Engineer: The target is a BrnT family toxin from candidate-phyla bacteria, with this sequence: MNIEELIWTPENEEHIAEHQVTPAEIEELFFEEGPYFRRGPGENLYHIYGCSGAGRFLFVVMIHLGRGKGYVVTARDMDKQERRLYGKRAKRSSRKEG

The starting design is an 81-residue minibinder: SDEISELLESTIKDIAQLMKSLGKEAGDEFIEAVQEGKISLSKVLKVAEKFASAAEEKGKKDIEEYMRAYVLVLRYLIKQL

Predicted structure:
């Protein structure tokens, strides 16, 4: 998965704000730290695991819109199990090497 | 619009599958509307929002969150038409 741009609207910004997550933190995760992608339920939805620049462990749900564009639909802190599984794999994400 | 139409169709199918996982009644109503081939986008949104609320009342937080995510995607896709 190669995401070059995230689309932000008042609606999705408001949604992630419910978990005190900002677009800047998600942008850091995708374009500075390196995301770990997994397919979510259905055909369009992806789960993204990664860290903000400040080291906050985030779980992100995104819809791939095509043409390298993603639309973030929610984001929250990882739970304990997610942090455990992420701690090793995400340091070697395929996006960081590709 | 071909790309937008494909995303809309697959999103509606994903919503229908999510409804079936929580309860037959709400999922059956939605599936029936899809099978008739006449689903207004406002009706799809209304059904999805109603289902998200029902999932919240049943304490099915994961289902509620996915359904609200699909509502957001539908609203975005509608604006692209």
């Amino acid at each position: 998965m190669n995401i070059e741009e995230l689309i932000w609207t008042p609606e999705n910004e408001e949604h992630i704000a419910e978990h005190q997550v900002t677009p800047a933190e998600i942008e850091e995760l995708f374009f500075e730290e390196g995301p770990y992608f997994r397919r979510g339920p259905g055909e369009n939805l992806y789960h993204i695991y990664g860290c903000s620049g400040a080291g906050r462990f985030l779980f992100v749900v995104m819809i791939h819109l095509g043409r390298g564009k993603g639309y973030v639909v929610t984001a929250r802190d990882m739970d304990k199990q997610e942090r455990r599984l992420y701690g090793k794999r995400a340091k070697r994400s395929s996006r960081k090497e590709g | 619009s071909d790309e937008i139409s494909e995303l809309l169709e697959s999103t509606i199918k994903d919503i229908a599958q999510l409804m079936k996982s929580l309860g037959k009644e709400a999922g059956d109503e939605f599936i029936e509307a899809v099978q008739e081939g006449k689903i207004s986008l406002s009706k799809v949104l209304k059904v999805a929002e109603k289902f998200a609320s029902a999932a919240e009342e049943k304490g099915k937080k994961d289902i509620e969150e996915y359904m609200r995510a699909y509502v957001l995607v539908l609203r975005y896709l509608i604006k692209q038409l």

How does it sit?

Analyst: All structures and outcomes here are computed predictions, not measurements. The binder's helix 4 lies across the target's strands. Its Tyr66 meets target Pro41, Leu45 and His47, its Val73 meets target Ile63 and Tyr71, and its Tyr76 meets target Ile7, Thr9, Leu65 and Tyr71. Helix 1 touches the target loop from Gly42 to Asn44. Each mutant is built on, and compared with, the best design so far, called the reference.

Engineer: Is the effect of Asp14Ser plus Leu72Met on predicted affinity positive, negative, or null?

Analyst: Positive, and both enter the reference. Ser14 gives up the aspartate's hydrogen bond to the backbone of target Glu43. Met72 keeps the leucine's contacts with target Glu11, His15 and Val73, and adds Asn12 and Tyr71. Its longer, flexible chain may fit better, but either mutation could be responsible.

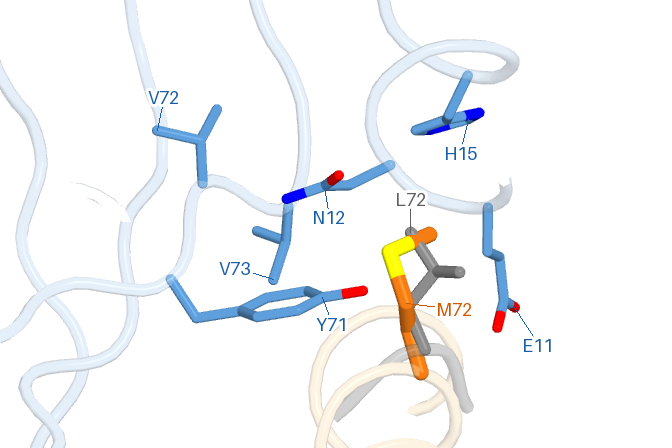
Leu72Met is shown with the old side chain gray, the new one orange, and target residues including Asn12, His15 and Tyr71 blue. Throughout, dashed lines are the polar contacts of just the one model drawn; some don't hold up in repeat predictions, and the text doesn't count them.

Engineer: If we swap in Glu3Gly, Ser14His and Tyr76Leu, does the binder hold on any differently?

Analyst: Yes, it is predicted to lose hold badly, so the reference stays. No reliable pose emerges. Glycine cannot keep Glu3's salt bridge to target Arg67, and leucine may not span the patch that Tyr76 covers. Ser14 makes little contact to begin with, but the three effects cannot be separated.

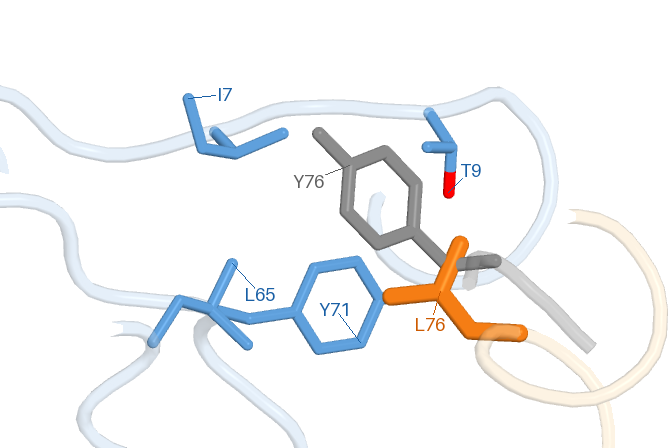
Tyr76Leu is shown beside target Ile7, Thr9, Leu65 and Tyr71.

Engineer: Would Thr11Asn be a step backward?

Analyst: No, a predicted step forward, and it is kept. Neither threonine nor asparagine touches the target consistently from this helix 1 position at this stage, so the contacts don't explain the gain.

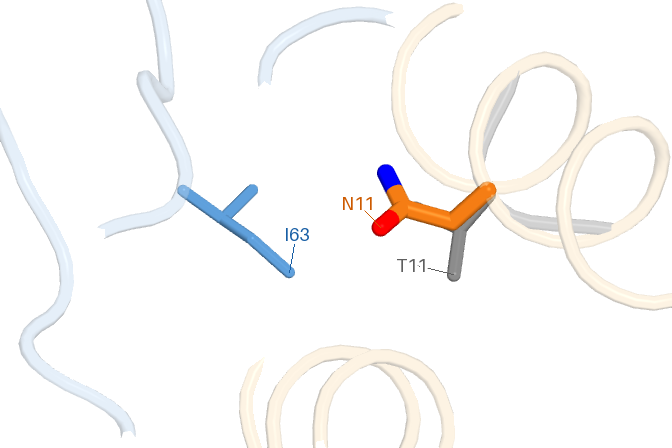
Thr11Asn is shown with target Ile63.

Engineer: Is binding lost with Arg75Phe?

Analyst: Yes, predicted binding declines sharply, so Arg75 stays. On helix 4, it forms a salt bridge with target Glu11, whereas phenylalanine merely rests against that residue. Offering a nonpolar ring to a carboxylate is probably a poor trade. Binder Tyr66 also loses its hydrogen bond to target His47.

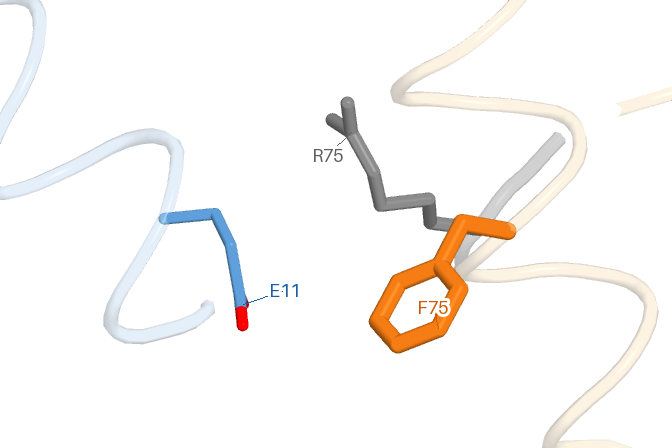
Arg75Phe is shown beside target Glu11.

Engineer: Up, down, or flat: how do Leu7Asp and Tyr76Gln affect modelled binding?

Analyst: Far down, and both are dropped. In the reference, Leu7 on helix 1 and Tyr76 both lean on target Leu65. The mutant cannot be placed with confidence, but a charge and a polar amide are plausibly poor partners for that greasy surface.

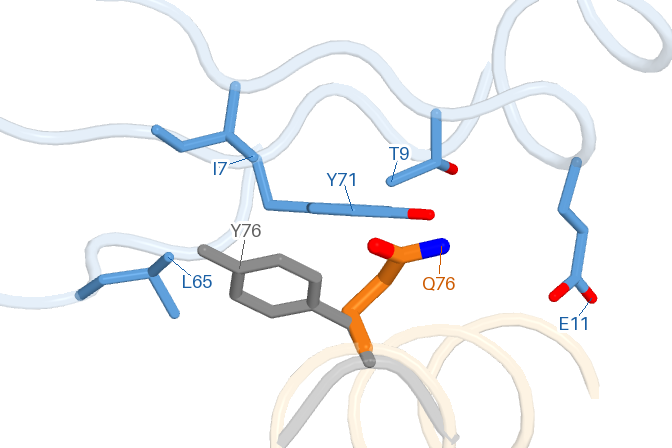
Tyr76Gln is laid onto the earlier pose, beside target Ile7, Thr9, Leu65 and Tyr71.

Engineer: Does combining Ser10Leu, Tyr70Ile and Val73Ala improve binding, or is it a liability?

Analyst: It greatly improves predicted binding and becomes the reference. Leu10 gives up the serine's hydrogen bonds to target Glu43 and Asn44, and only grazes Leu65. Ile70 loses the tyrosine's contacts with target Glu43 and Leu45, and Ala73 loses the valine's with target Tyr71, while both still touch Ile63.

The pose shifts. Binder Glu3 moves its salt bridge from target Arg67 to Lys69, binder Glu6 pairs with Arg67, and binder Leu7 settles against target Gly66. Smaller side chains on helix 4 may allow a better seating, though no single mutation can be credited.

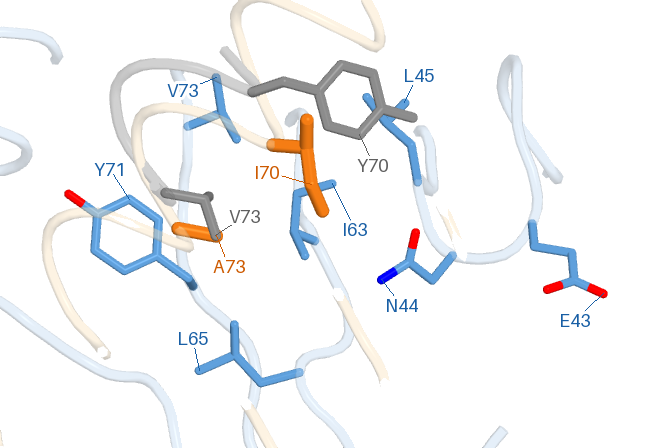
Tyr70Ile and Val73Ala are shown with target residues including Glu43, Leu45, Ile63 and Tyr71.

Engineer: Is the effect of Asn11Tyr, Ala69Ser and Leu77Val positive, negative, or null?

Analyst: Strongly negative for predicted affinity, so none is kept. In the reference, Asn11 now hydrogen-bonds to target Asn44 and the Leu65 backbone, Ala69 sits against target Ile63 and Val73, and Leu77 touches target Leu65. With no dependable mutant pose, I can only infer that a bulky ring, an added hydroxyl or a shortened side chain disrupts these fits.

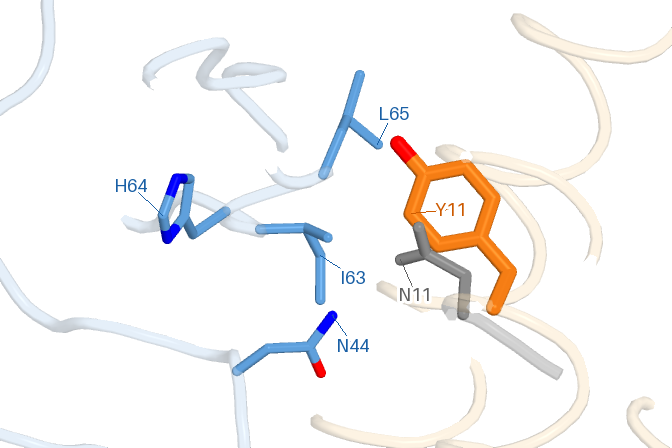
Asn11Tyr is laid onto the earlier pose, beside target Asn44, Ile63, His64 and Leu65.

Engineer: With Glu3Arg, Glu6Gln and Leu77Ile, does the binder hold on any differently?

Analyst: Yes, its expected hold is much weaker, and the reference stands. The pose is uncertain, but reversing one charge and neutralizing the other would remove the salt bridges to target Lys69 and Arg67. Isoleucine's different branching might also disturb the contact with target Leu65.

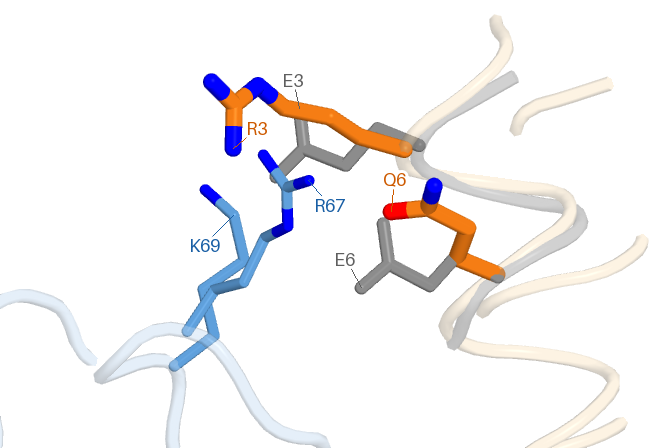
Glu3Arg and Glu6Gln are laid onto the earlier pose, beside target Arg67 and Lys69.

Engineer: Would Met72Ile with Tyr76Val be a step backward?

Analyst: Yes, predicted binding worsens greatly, and both are discarded. Met72 reaches target Asn12 and Tyr71, and Tyr76 spans the neighbouring patch. The mutant finds no convincing placement. Shorter, beta-branched side chains probably lack that reach, and they generally suit helices less well.

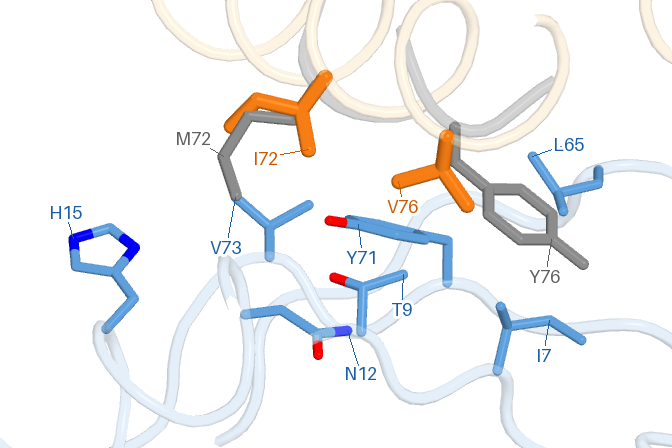
Tyr76Val and Met72Ile are laid onto the earlier pose, with target residues including Ile7, Asn12, Leu65 and Tyr71.

Engineer: Is binding lost with Ile70Thr?

Analyst: Yes, computed binding declines, so Ile70 remains. Isoleucine nestles against target Ile63, while threonine hardly reaches it. A smaller, more polar side chain likely covers that hydrophobic spot less well.

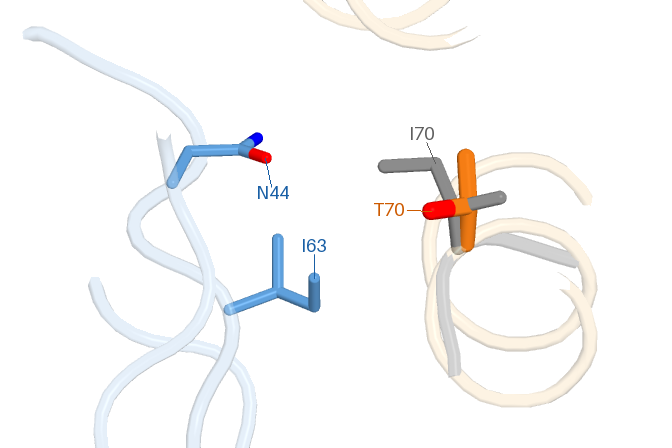
Ile70Thr is shown beside target Asn44 and Ile63.

Engineer: Up, down, or flat: what does Tyr66Ala do to predicted binding?

Analyst: Down steeply, so Tyr66 stays. The tyrosine lies against target Pro41, Gly42 and Leu45 and hydrogen-bonds to Asn44. Alanine retains only Pro41, and binder Glu65 also loses its packing. The ring and hydroxyl appear to anchor this end of helix 4.

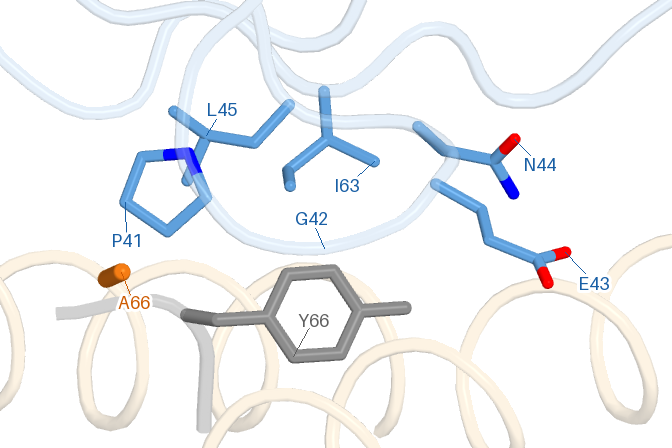
Tyr66Ala is shown with target residues including Pro41, Gly42, Asn44 and Leu45.

Engineer: Does Ser14His with Ala73Ile improve binding, or is it a liability?

Analyst: It's a large predicted liability and is set aside. His14 makes fuller contact with target Glu43 than serine does, and Ile73 adds target Leu65 and Tyr71. However, binder Asn11 and Leu77 stop packing against target Leu65, and binder Ile70 leaves target Ile63. The added bulk may prop the interface apart, though either mutation could contribute.

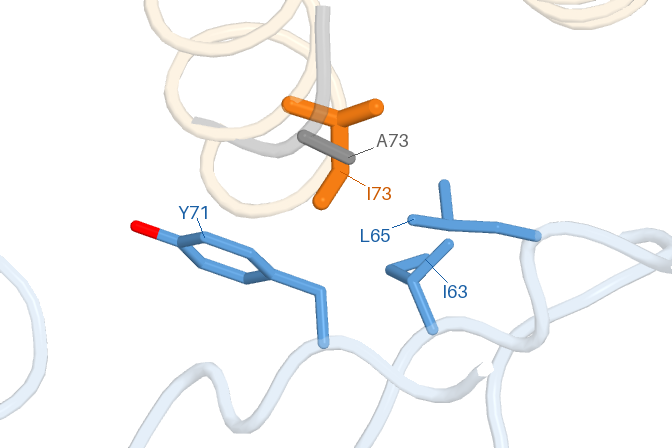
Ala73Ile is shown beside target Ile63, Leu65 and Tyr71.

Engineer: Is the effect of Leu10Pro on modelled affinity positive, negative, or null?

Analyst: Very negative, so Leu10 is retained. Leucine only brushes target Leu65, while proline contacts target Glu43. Along helix 1, Glu3, Leu7 and Asn11 lose contacts with target Arg67, Gly66 and Asn44, respectively. Proline cannot donate a backbone hydrogen bond and probably distorts the helix.

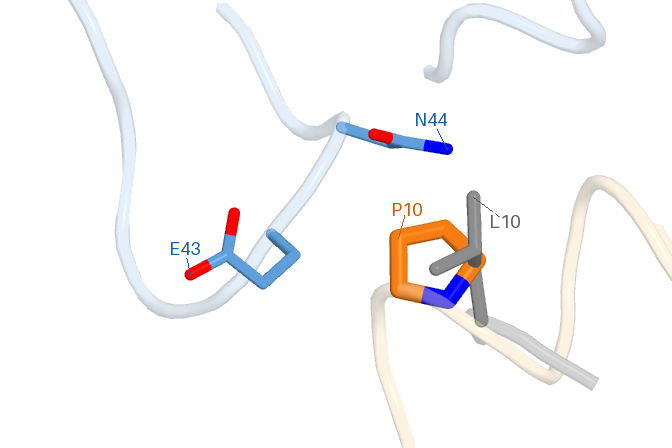
Leu10Pro is shown beside target Glu43 and Asn44, with the old binder laid onto the new pose.

Engineer: If we swap in Ile78Glu, does the binder hold on any differently?

Analyst: Yes, it is predicted to hold on better, and this becomes the reference. Neither side chain at this helix 4 position keeps contact with the target, so the interface offers no explanation.

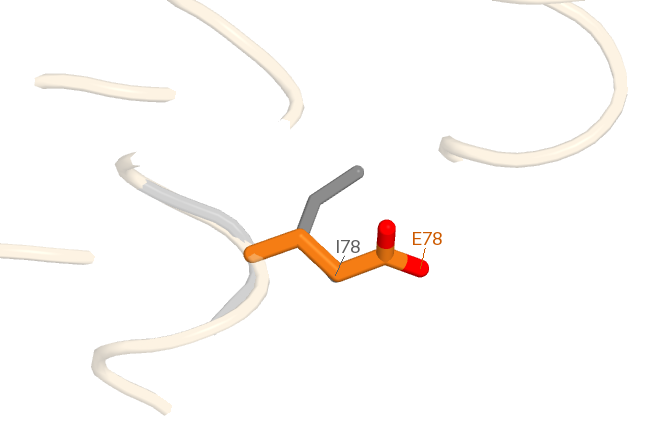
Ile78Glu is shown with no target residue close enough to draw.

Engineer: Would Ile70His be a step backward?

Analyst: Yes, expected binding is far worse, and isoleucine stays. There is no trustworthy pose to inspect. A polar ring is plausibly a poor match for target Ile63, which agrees with the threonine result.

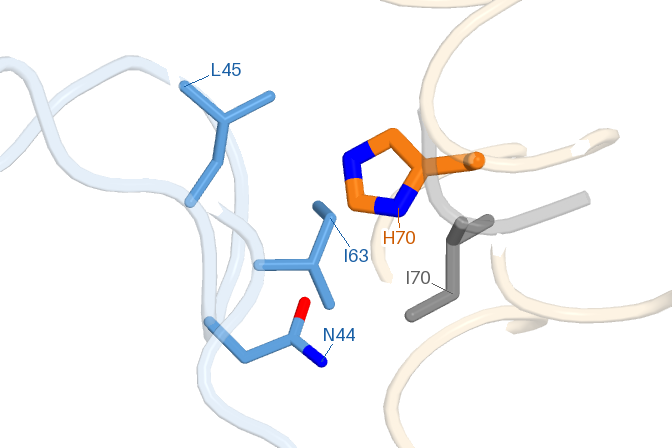
Ile70His is shown beside target Asn44, Leu45 and Ile63.

Engineer: Is binding lost with Tyr66Ala now that the reference carries Glu78?

Analyst: Yes, predicted binding again falls sharply, and the mutant is dropped. Of the tyrosine's target partners, only Pro41 remains. Binder Ser14 gains a hydrogen bond to target Asn44, and binder Leu18 meets target Gly42, but these apparently cannot compensate.

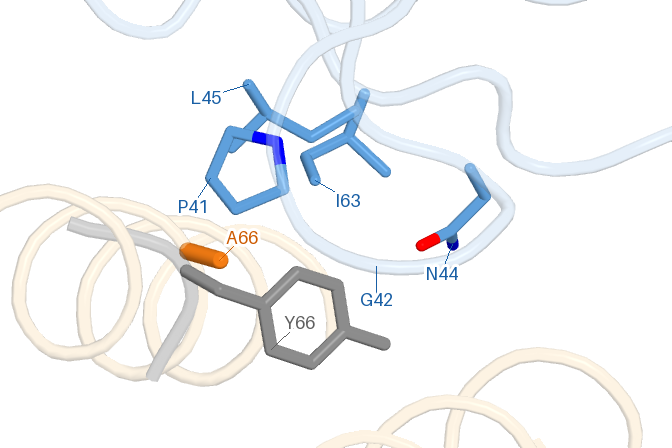
Tyr66Ala is shown beside target Pro41, Gly42, Asn44, Leu45 and Ile63.

Engineer: Up, down, or flat: how do Leu7Gly, Ile15Val and Leu45Ile in the binder affect predicted binding?

Analyst: Far down, leaving the reference unchanged. Leu7 lies against target Gly66 and Arg67, whereas glycine just skims Leu65, and binder Asn11 loses its contacts with that leucine. Glycine may both remove packing and loosen helix 1. Binder position 15 on that helix and position 45 on helix 3 have no lasting target contact before or after, but they could affect the fold.

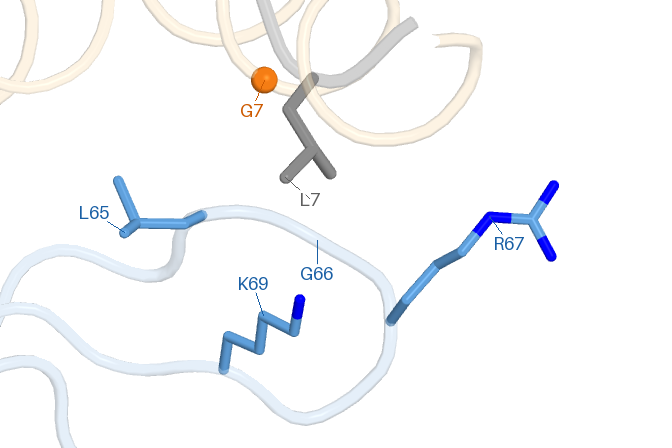
Leu7Gly is shown beside target Leu65, Gly66, Arg67 and Lys69.

Engineer: Does Leu18Gln improve binding, or is it a liability?

Analyst: It's a predicted liability, so Leu18 stays. From helix 1, both side chains scarcely reach target Gly42, and the contacts leave the decline unexplained.

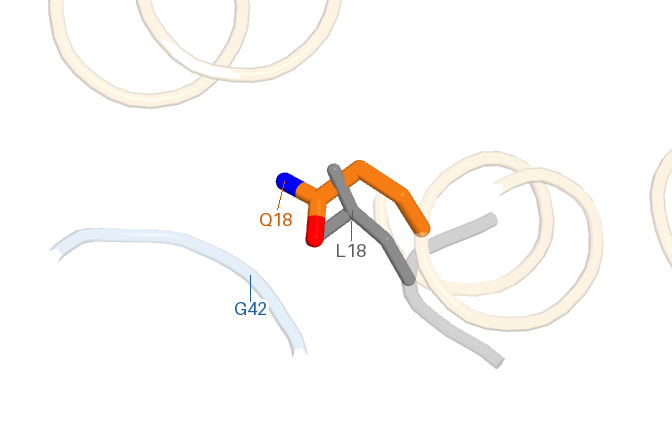
Leu18Gln is shown beside target Gly42.

Engineer: Which design comes out best overall?

Analyst: The one carrying Ser10Leu, Thr11Asn, Asp14Ser, Tyr70Ile, Leu72Met, Val73Ala and Ile78Glu. Its predicted binding is far better than the start's, and its interface is modelled with confidence.

Its sequence is: SDEISELLELNIKSIAQLMKSLGKEAGDEFIEAVQEGKISLSKVLKVAEKFASAAEEKGKKDIEEYMRAIVMALRYLEKQL

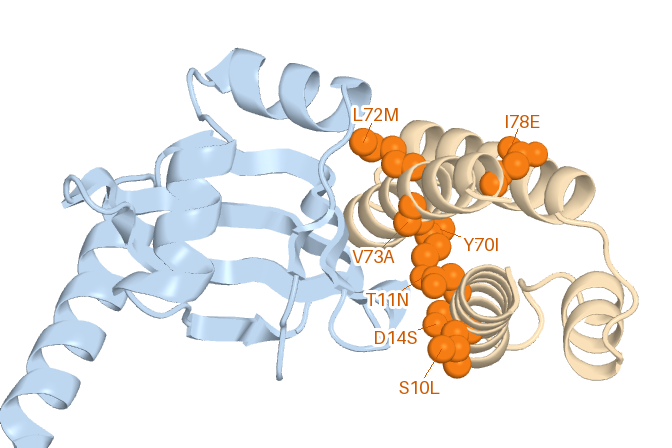
The final complex is shown with the target pale blue, the binder pale orange, and side chains that differ from the start as orange spheres.

Engineer: What does this target want from a binder?

Analyst: On helix 4, the predictions favor tyrosines flanking a compact, nonpolar middle. Tyr66 covers the target's Pro41 loop, Ala69, Ile70 and Ala73 sit over target Ile63, and Tyr76 spans target Ile7, Thr9, Leu65 and Tyr71, with Met72 and Leu77 packing alongside. Single mutations support Tyr66, Ile70 and a positively charged Arg75, while the case for the others rests on combined mutations.

On helix 1, they favor acidic residues at 3 and 6 facing target Lys69 and Arg67, leucine at 7 against target Gly66, and asparagine at 11 to hydrogen-bond with target Asn44 and the Leu65 backbone. They also prefer binder Leu18 and Glu78, for unclear reasons.

They disfavor proline at 10, polar side chains at 70 and trimming Tyr66 to alanine. Less certainly, they disfavor shrinking Tyr76, glycine or aspartate at 7, and bulk at 73, where extra contacts may come at the neighbours' expense.